The binder, an antibody Fv, covers a patch of the UPF0125 protein RVIR1_01790 from Pseudomonadota that comprises the N-terminus, a strand and the loop after it, one side of a helix and a second loop.

Target sequence: MFIQIEVAFASDKNQLIIPLSVSAACCIEEAIQHSGILSHFPEIDLTKNKVGIFGKLRPLNTLVQAGDRVEIYRALSIDPKKTRINRAKKQKALL

Starting design: VH: EVQLVQSGAEVKKPGASVKVSCKASGYTFTKHPIHWVRQAPGQGLEWIGGIIPIKSRAFYRRKFQGRVTMTADTSTSTVYMELSSLRSEDTAVYYCARESFPYGFYFDYWGQGTLVTVSS VL: DVQVTQSPSSLSASVGDRVTITCRSSQSVTDSYGKNFLSWYLHKPGKAPQLLIYEASNRASGVPDRFSGSGSGTDFTLTISSLQPEDFATYYCQQDTPKSSTFGQGTKVEIK

Folding the sequences together gives this model.
Amino acid sequence: MFIQIEVAFASDKNQLIIPLSVSAACCIEEAIQHSGILSHFPEIDLTKNKVGIFGKLRPLNTLVQAGDRVEIYRALSIDPKKTRINRAKKQKALL
Amino acid sequence: EVQLVQSGAEVKKPGASVKVSCKASGYTFTKHPIHWVRQAPGQGLEWIGGIIPIKSRAFYRRKFQGRVTMTADTSTSTVYMELSSLRSEDTAVYYCARESFPYGFYFDYWGQGTLVTVSS
Amino acid sequence: DVQVTQSPSSLSASVGDRVTITCRSSQSVTDSYGKNFLSWYLHKPGKAPQLLIYEASNRASGVPDRFSGSGSGTDFTLTISSLQPEDFATYYCQQDTPKSSTFGQGTKVEIK
């Protein structure tokens, strides 16, 4: 027996919603890992990205239920100084 | 090693109830649902239902709804199946089976079976 | 709700024979990502059932190479490439849905 859920992430340009079947004993973290969404968006880091169900933040060990959409939220912006340094490195590499 | 050890054979009269136990060891008990499957003489395997120990939630095949109750005791890592209003057609070997985790699609380990005989 | 039918109900075979057993479900058991919710079990009298194949084609741990599974959607096949003395048993397919689990009626493989 299994339950059907979705795992979703939206970047600045793209959105992906992955429907999948998981054990009824499954938690959010296990659902995300099983979905394959981490391979599609390597920038996701579960120590930094917050997660939730239907717009409400939840711990990674929250048990999922049938019909849930597990959502991975974008990380907050990083220090502008660090962003400026990274932009300079990228420009140098192109030259 | 994963093991599922069931209680011994039972002989019952029609109209009685039977409660079969399944003690699990060698894995994280709460992570794997436990299912019950029976085989009557000359018949194939028949799924009865299962229980999700971490949620304390049971689910039953429609045919058995109202006659079967499944419970889990996490302190002893044991699942119970109770079947009431027994009839001769309920004579069967009853198996507990562990569902794979986290995908939940197949039964990877089975108990040794418990013969329940219903006779007048 | 989902019916699962195995074919044949029984067969007689000799050691070394190639054996093919089919399983047909009334509804597709393949999800949108190609995952098949179908497994195969071996069952001998007096013993517990034993998992052979999961997700239609994956051998369970310790299952010999002579066992293989294939198929998708509604039609699935278990093949034993060279039957051995220990393979005389009854074989069951099992499908899983969000609401239920269902076994085929079984295929008894007997020595000829």
């Amino acid at each position: 027996m299994f339950i059907q859920i979705e795992v979703a992430f939206a970047s600045d340009k793209n959105q992906l919603i992955i429907p999948l079947s998981v054990s009824a004993a499954c938690c959010i973290e296990e659902a995300i890992q099983h979905s394959g969404i981490l391979s599609h968006f390597p920038e996701i880091d579960l120590t930094k990205n917050k997660v939730g169900i239907f717009g409400k933040l939840r711990p990674l060990n929250t048990l999922v239920q049938a019909g849930d959409r597990v959502e991975i939220y974008r990380a907050l912006s990083i220090d502008p100084k660090k962003t400026r340094i990274n932009r300079a490195k990228k420009q140098k590499a192109l030259l | 090693e994963v093991q599922l050890v069931q209680s011994g054979a039972e002989v019952k009269k029609p109209g009685a109830s039977v409660k079969v136990s399944c003690k699990a060891s060698g894995y994280t008990f709460t992570k794997h649902p436990i299912h019950w499957v029976r085989q009557a003489p000359g018949q194939g395997l028949e799924w009865i239902g299962g229980i999700i120990p971490i949620k304390s939630r049971a689910f039953y095949r429609r045919k058995f709804q109202g006659r079967v109750t499944m419970t889990a005791d996490t302190s002893t890592s044991t699942v119970y199946m109770e079947l009431s209003s027994l009839r001769s057609e309920d004579t069967a070997v009853y198996y507990c089976a562990r569902e794979s985790f986290p995908y939940g699609f197949y039964f990877d380990y089975w108990g040794q079976g418990t013969l329940v005989t219903v006779s007048s | 709700d989902v019916q699962v039918t195995q074919s044949p109900s029984s067969l007689s075979a000799s050691v070394g024979d190639r054996v093919t057993i089919t399983c047909r479900s009334s509804q597709s058991v393949t999800d949108s990502y190609g995952k098949n919710f179908l497994s195969w079990y071996l069952h001998k009298p007096g013993k517990a059932p034993q998992l052979l194949i999961y997700e239609a084609s994956n051998r369970a741990s310790g299952v010999p190479d002579r066992f293989s599974g294939s198929g998708s959607g509604t039609d699935f096949t278990l093949t034993i490439s060279s039957l051995q003395p220990e393979d005389f048993a009854t074989y069951y397919c099992q499908q899983d849905t969000p609401k239920s689990s269902t076994f085929g009626q079984g295929t008894k493989v007997e020595i000829k």

All structures and outcomes here are predictions, with no binding measurements behind them. Binder residues carry H: (heavy chain) or L: (light chain), and target residues have no prefix. Numbering is sequential along each chain. Each variant is made from and compared with the incumbent, the best design so far.

## Variant 1: L:S100R

L:Ser100 in CDR-L3 only grazes Met1. What does arginine do here?

The variant is level with the incumbent by the score and is not kept. Arginine also just grazes Met1, so it probably adds little. Elsewhere, H:Glu99 gains contact with Met1 and H:Tyr103 loses its hydrogen bond to His34.

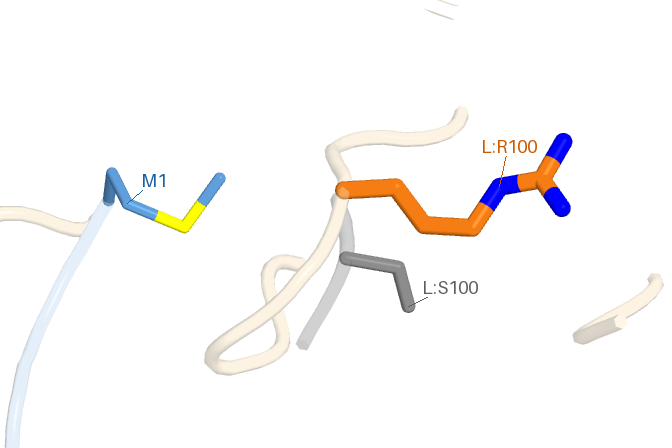
L:S100R beside Met1, with the old side chain gray, the new one orange and the target blue. Here and below, any dashes link polar atoms that lie close in one sampled model; a bond that most other predictions lack is treated as absent in the text.

## Variant 2: H:K55F

H:Lys55 in CDR-H2 hydrogen-bonds to the backbones of Ala24 and Val64 and rests against Leu63. How does phenylalanine compare?

It is far inferior by the score, and the complex cannot be modelled reliably. A rigid ring may fit poorly beside polar backbone groups that accommodate a flexible lysine.

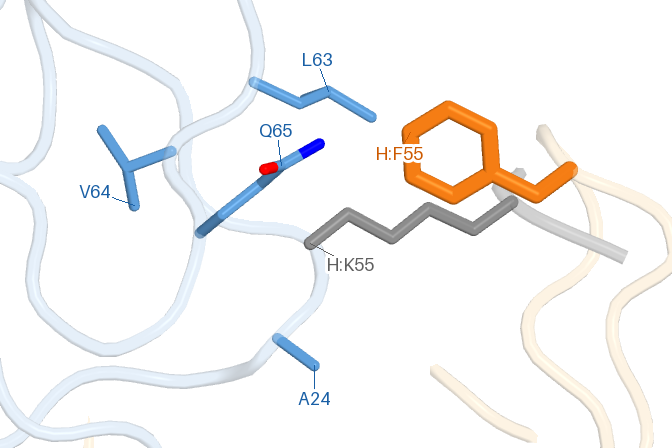
H:K55F with Ala24, Leu63, Val64 and Gln65.

## Variant 3: H:E99Q and H:P102G

In CDR-H3, H:Glu99 hydrogen-bonds to the Met1 backbone, and H:Pro102 pairs backbone to backbone with Ser23. What follows when they become glutamine and glycine?

The pair is far inferior by the score, with no dependable placement on the target. Losing the charge or loosening the loop could be responsible; the two effects are not separated.

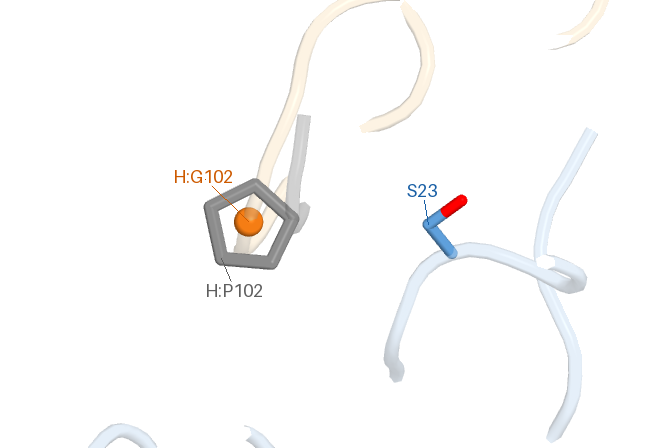
H:P102G near Ser23, with the variant laid onto the earlier design's pose.

## Variant 4: H:P33V and H:I52V

H:Pro33 in CDR-H1 lies against Ala25, and H:Ile52 in CDR-H2 against Ala24 and Ala25. What if both become valine?

Superior by the score, this variant becomes the incumbent. H:Val52 keeps both alanine contacts, while H:Val33 brushes Ser23 through Ala25. H:Glu99 gains a hydrogen bond to Ser23, though H:Lys55 loses its backbone bonds and H:Ile54 leaves Ala25. Compact nonpolar groups may suit this alanine loop, but neither mutation can be credited alone.

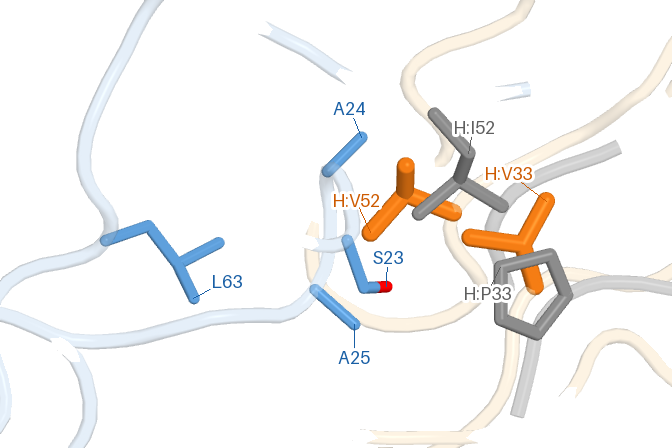
H:P33V and H:I52V with Ser23, Ala24, Ala25 and Leu63.

## Variant 5: H:V52S

H:Val52 now covers Ala24 and Ala25. How does serine fare in its place?

By the score it is far inferior, and its binding geometry is uncertain. A small polar side chain probably makes a poor partner for the alanine methyl groups.

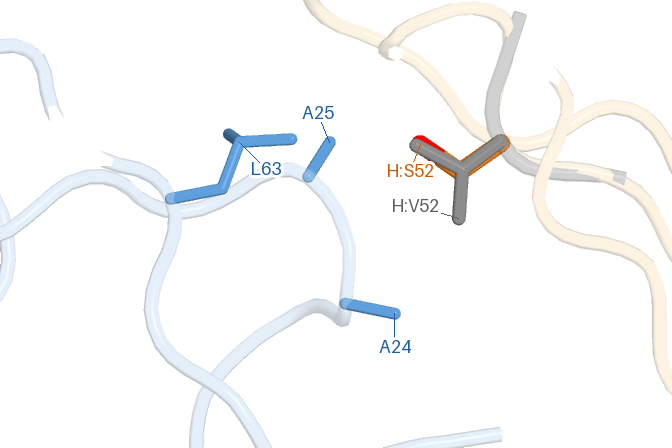
H:V52S with Ala24, Ala25 and Leu63, overlaid on the earlier design's pose.

## Variant 6: L:D96E

L:Asp96 in CDR-L3 hydrogen-bonds to the Met1 backbone and contacts Met1 and Phe2. What does a longer acid do?

Glutamate is superior by the score and is carried forward. It keeps the Met1 bond and Phe2 contact. The H:Lys55 bonds and H:Ile54 contact return, while the bonds from H:Glu99 to Ser23 and H:Gly104 to Met1 disappear. Extra reach may place the carboxylate more comfortably at the N-terminus.

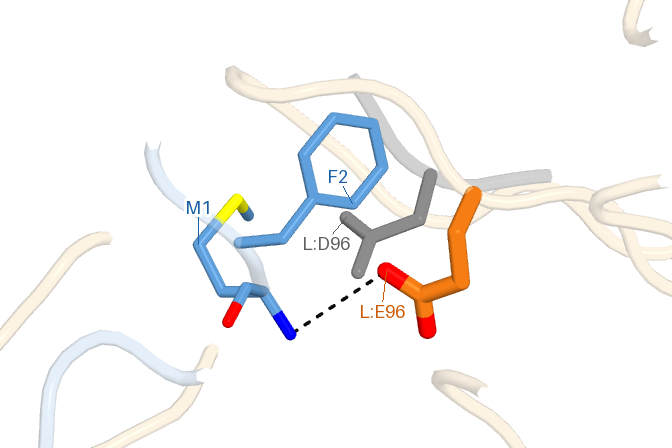
L:D96E with Met1 and Phe2.

## Variant 7: L:T30Y

L:Thr30 in CDR-L1 has no lasting contact with the target. What happens with tyrosine?

The result is superior by the score and takes over as incumbent. Tyrosine makes no stable contact either, but L:Ser32 now meets Pro19 and hydrogen-bonds to its backbone, and H:Phe105 reaches Ser23. The regained H:Ile54 and H:Lys55 contacts vanish again. The benefit seems indirect, perhaps through the shape of CDR-L1.

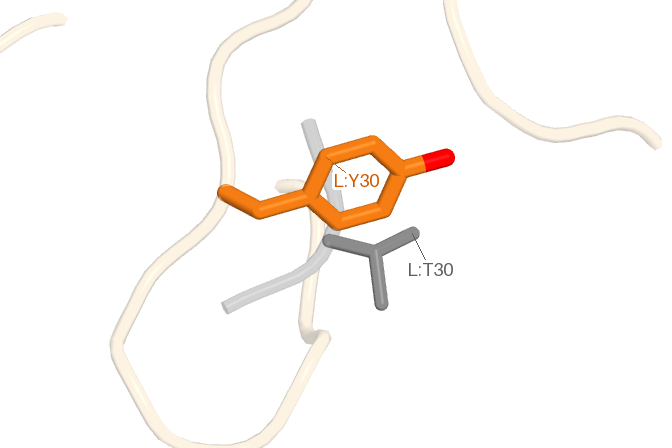
L:T30Y, with no target residue close enough to draw.

## Variant 8: L:S100T

L:Ser100 still only skims Met1. What comes of threonine's added methyl group?

The score is essentially unchanged, so serine stays. Threonine has no consistent target contact and, like arginine before it, suggests that this position is peripheral.

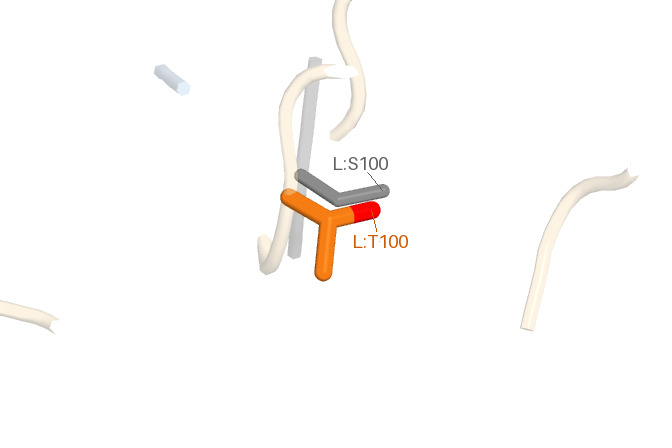
L:S100T, with no target residue in drawing range.

## Variant 9: H:F101L and L:T97N

H:Phe101 in CDR-H3 lies across Ser23, Ala25, Cys26 and Glu30, while L:Thr97 in CDR-L3 shares a backbone hydrogen bond with Phe2. How do leucine and asparagine compare?

Together they are far inferior by the score. L:Asn97 keeps the backbone bond, but H:Leu101 merely grazes Ser23, and several other contacts rearrange. Losing the broad ring is the likelier cause, although it is not tested alone.

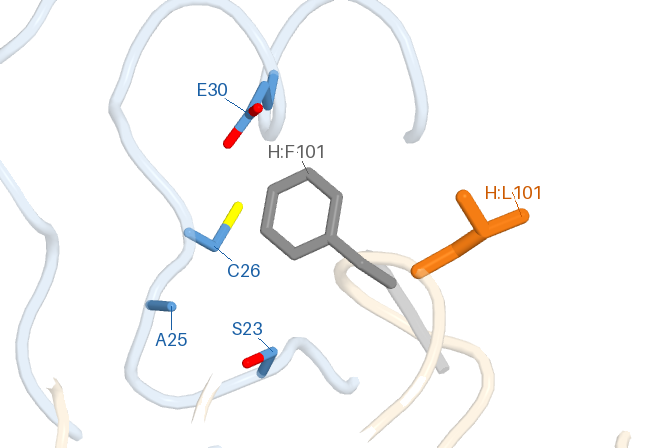
H:F101L with Ser23, Ala25, Cys26 and Glu30.

## Variant 10: H:F105Y

H:Phe105 in CDR-H3 sits against Phe2, Ser21, Val22 and Ser23. What does adding a hydroxyl do?

Tyrosine is inferior by the score. It retains only Phe2 and Ser21, and L:Thr97 loses its bond to Phe2, although the H:Lys55 bonds return. The hydroxyl may keep the ring from settling against the strand.

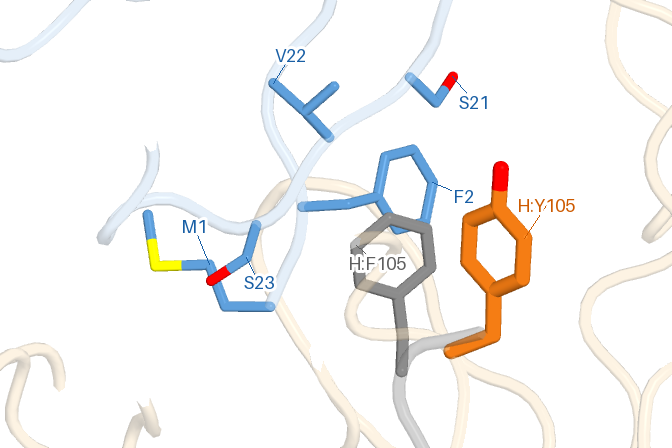
H:F105Y with Met1, Phe2, Ser21, Val22 and Ser23.

## Variant 11: L:D31Q and L:P98V

L:Asp31 in CDR-L1 lightly touches Ser21, and L:Pro98 in CDR-L3 rests on Phe2. What if they become glutamine and valine?

This variant is far inferior by the score. L:Gln31 still brushes Ser21, L:Val98 contacts Phe2 and Gln4, and H:Tyr103 leaves Ser21. These modest changes do not explain so large a drop.

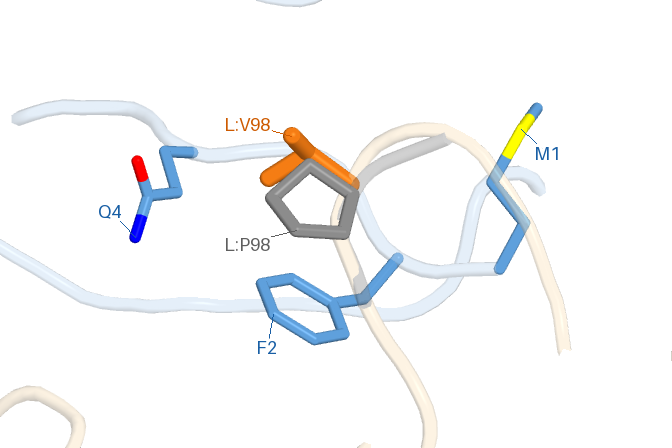
L:P98V with Met1, Phe2 and Gln4.

## Variant 12: L:T97I and L:P98Y

L:Thr97 bonds to the Phe2 backbone, and L:Pro98 leans on the same residue. How do isoleucine and tyrosine fare?

The score marks them as far inferior, and no trustworthy model of the complex emerges. Added bulk or the loss of proline's constraint may distort CDR-L3.

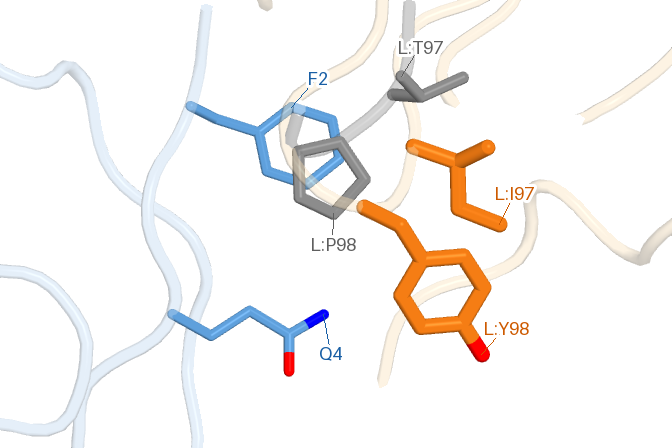
L:T97I and L:P98Y with Phe2 and Gln4.

## Variant 13: H:K31W and L:E96V

H:Lys31 in CDR-H1 forms a salt bridge with Glu30, while L:Glu96 bonds to the Met1 backbone and contacts Phe2. What happens with tryptophan and valine?

The combination is inferior by the score. H:Trp31 only skims Ala25, L:Val96 touches Met1 and Phe2 without the hydrogen bond, and L:Thr97 loses its bond to Phe2. Lost polar pairings probably matter, but the blame cannot be divided.

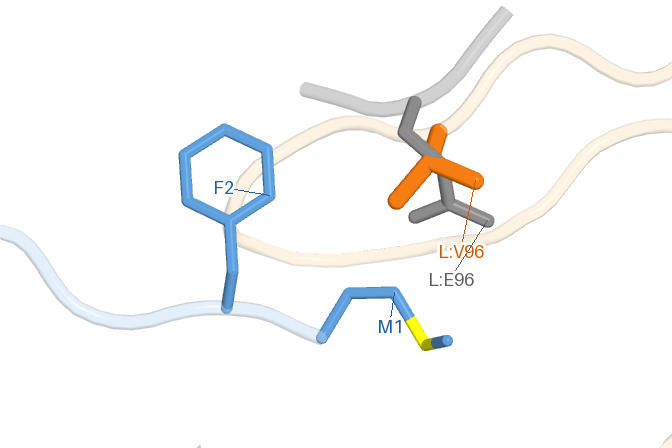
L:E96V with Met1 and Phe2.

## Variant 14: L:Y33F

L:Tyr33 in CDR-L1 hydrogen-bonds to the Ser35 backbone. What does removing its hydroxyl do?

Variant and incumbent are about equal by the score, so tyrosine remains. Phenylalanine lies against Leu20 instead, which may offset the missing bond.

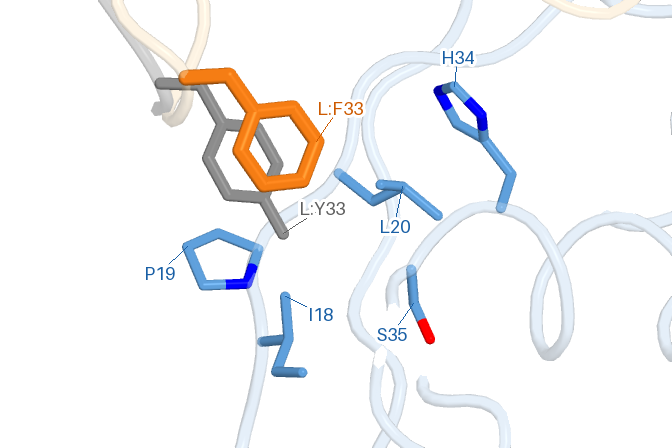
L:Y33F with Ile18, Pro19, Leu20, His34 and Ser35.

## Variant 15: H:V52W

H:Val52 still contacts Ala24 and Ala25. How does a much larger hydrophobic residue compare?

Tryptophan proves far inferior by the score. It reaches Ala24 and Leu63, but the binder shifts, separating L:Ser32 from Pro19 and costing H:Lys31 its packing against Glu30. The site appears too tight for an indole.

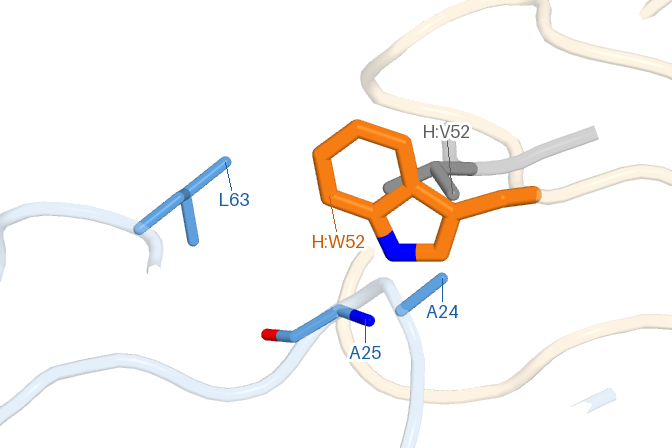
H:V52W with Ala24, Ala25 and Leu63.

## Variant 16: L:P98I

L:Pro98 rests on Phe2. What happens when it alone changes, to isoleucine?

By the score, the variant is inferior. Isoleucine contacts Phe2 and Gln4, and the H:Lys55 bonds return, but L:Thr97 loses its bond to Phe2. Every variant lacking this proline falls behind, suggesting that its ring helps shape the loop.

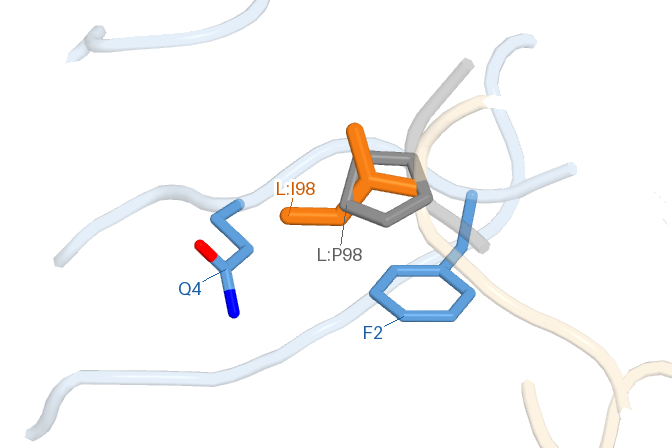
L:P98I with Phe2 and Gln4.

## Variant 17: H:F105V

H:Phe105 spans Phe2 and Ser21 through Ser23. What does the smaller valine do?

It is far inferior by the score. Only its Phe2 contact survives, while H:Tyr103 leaves His34 and the L:Thr97 bond breaks. Valine is probably too short to bridge the N-terminus and the strand.

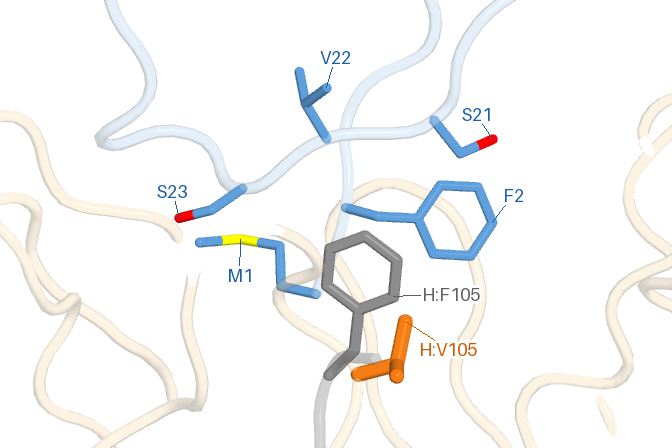
H:F105V with Met1, Phe2, Ser21, Val22 and Ser23.

## Variant 18: H:Y103K

H:Tyr103 in CDR-H3 lies against Ser21 and His34. How does lysine fare there?

Lysine is superior by the score and is kept, despite having no persistent target contact. H:Phe101 trades Ala25 and Glu30 for Val22 and His34, H:Arg57 bonds to the Val64 backbone, and H:Pro102 loses its bond to Ser23. Removing tyrosine may give H:Phe101 room to settle better.

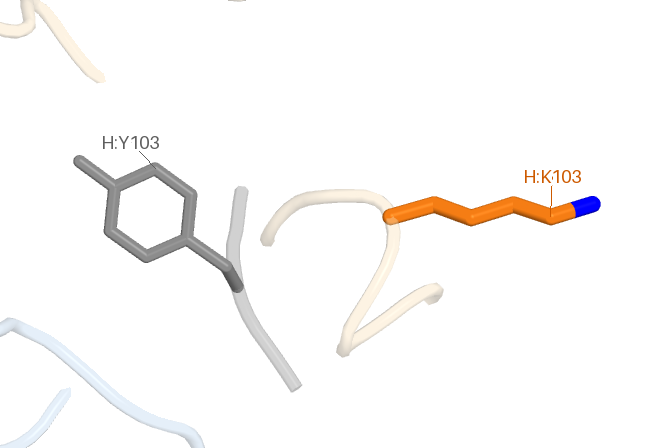
H:Y103K, with the old binder laid onto the new pose and no target residue near enough to draw.

## What the predictions favor

The best design carries H:P33V, H:I52V, H:Y103K, L:T30Y and L:D96E. It is far superior to the start by the score, and its interface is confidently modelled.

Final design: VH: EVQLVQSGAEVKKPGASVKVSCKASGYTFTKHVIHWVRQAPGQGLEWIGGIVPIKSRAFYRRKFQGRVTMTADTSTSTVYMELSSLRSEDTAVYYCARESFPKGFYFDYWGQGTLVTVSS VL: DVQVTQSPSSLSASVGDRVTITCRSSQSVYDSYGKNFLSWYLHKPGKAPQLLIYEASNRASGVPDRFSGSGSGTDFTLTISSLQPEDFATYYCQQETPKSSTFGQGTKVEIK

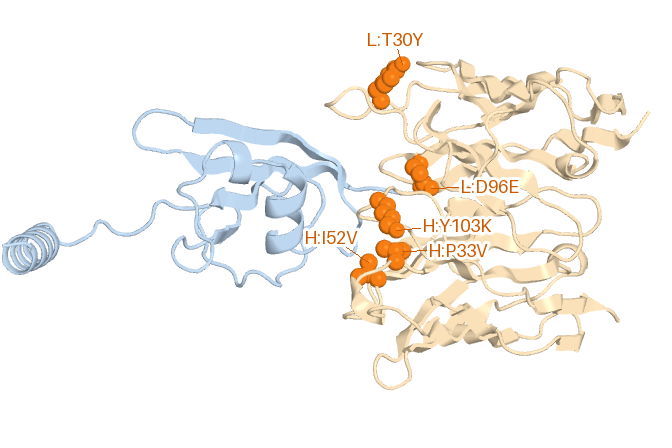
The final complex, with the target pale blue, the binder pale orange and side chains that differ from the start as orange spheres.

At the target's N-terminus, the predictions favor L:Glu96 bonding to the Met1 backbone, with L:Phe37 and L:Pro98 against Phe2 and the L:Thr97 backbone bond intact. At the center they favor phenylalanine at H:105 and probably H:101, while CDR-L1 covers Pro19 through Ser21. Ala24 and Ala25 suit compact nonpolar residues such as H:Val33 and H:Val52, with a flexible donor such as H:Arg57 reaching nearby backbone groups. L:Tyr30 and H:Lys103 seem to help indirectly.

For better predicted binding, avoid a small polar or very bulky residue at H:52, phenylalanine at H:55, shrinking or hydroxylating H:Phe105, and replacing L:Pro98.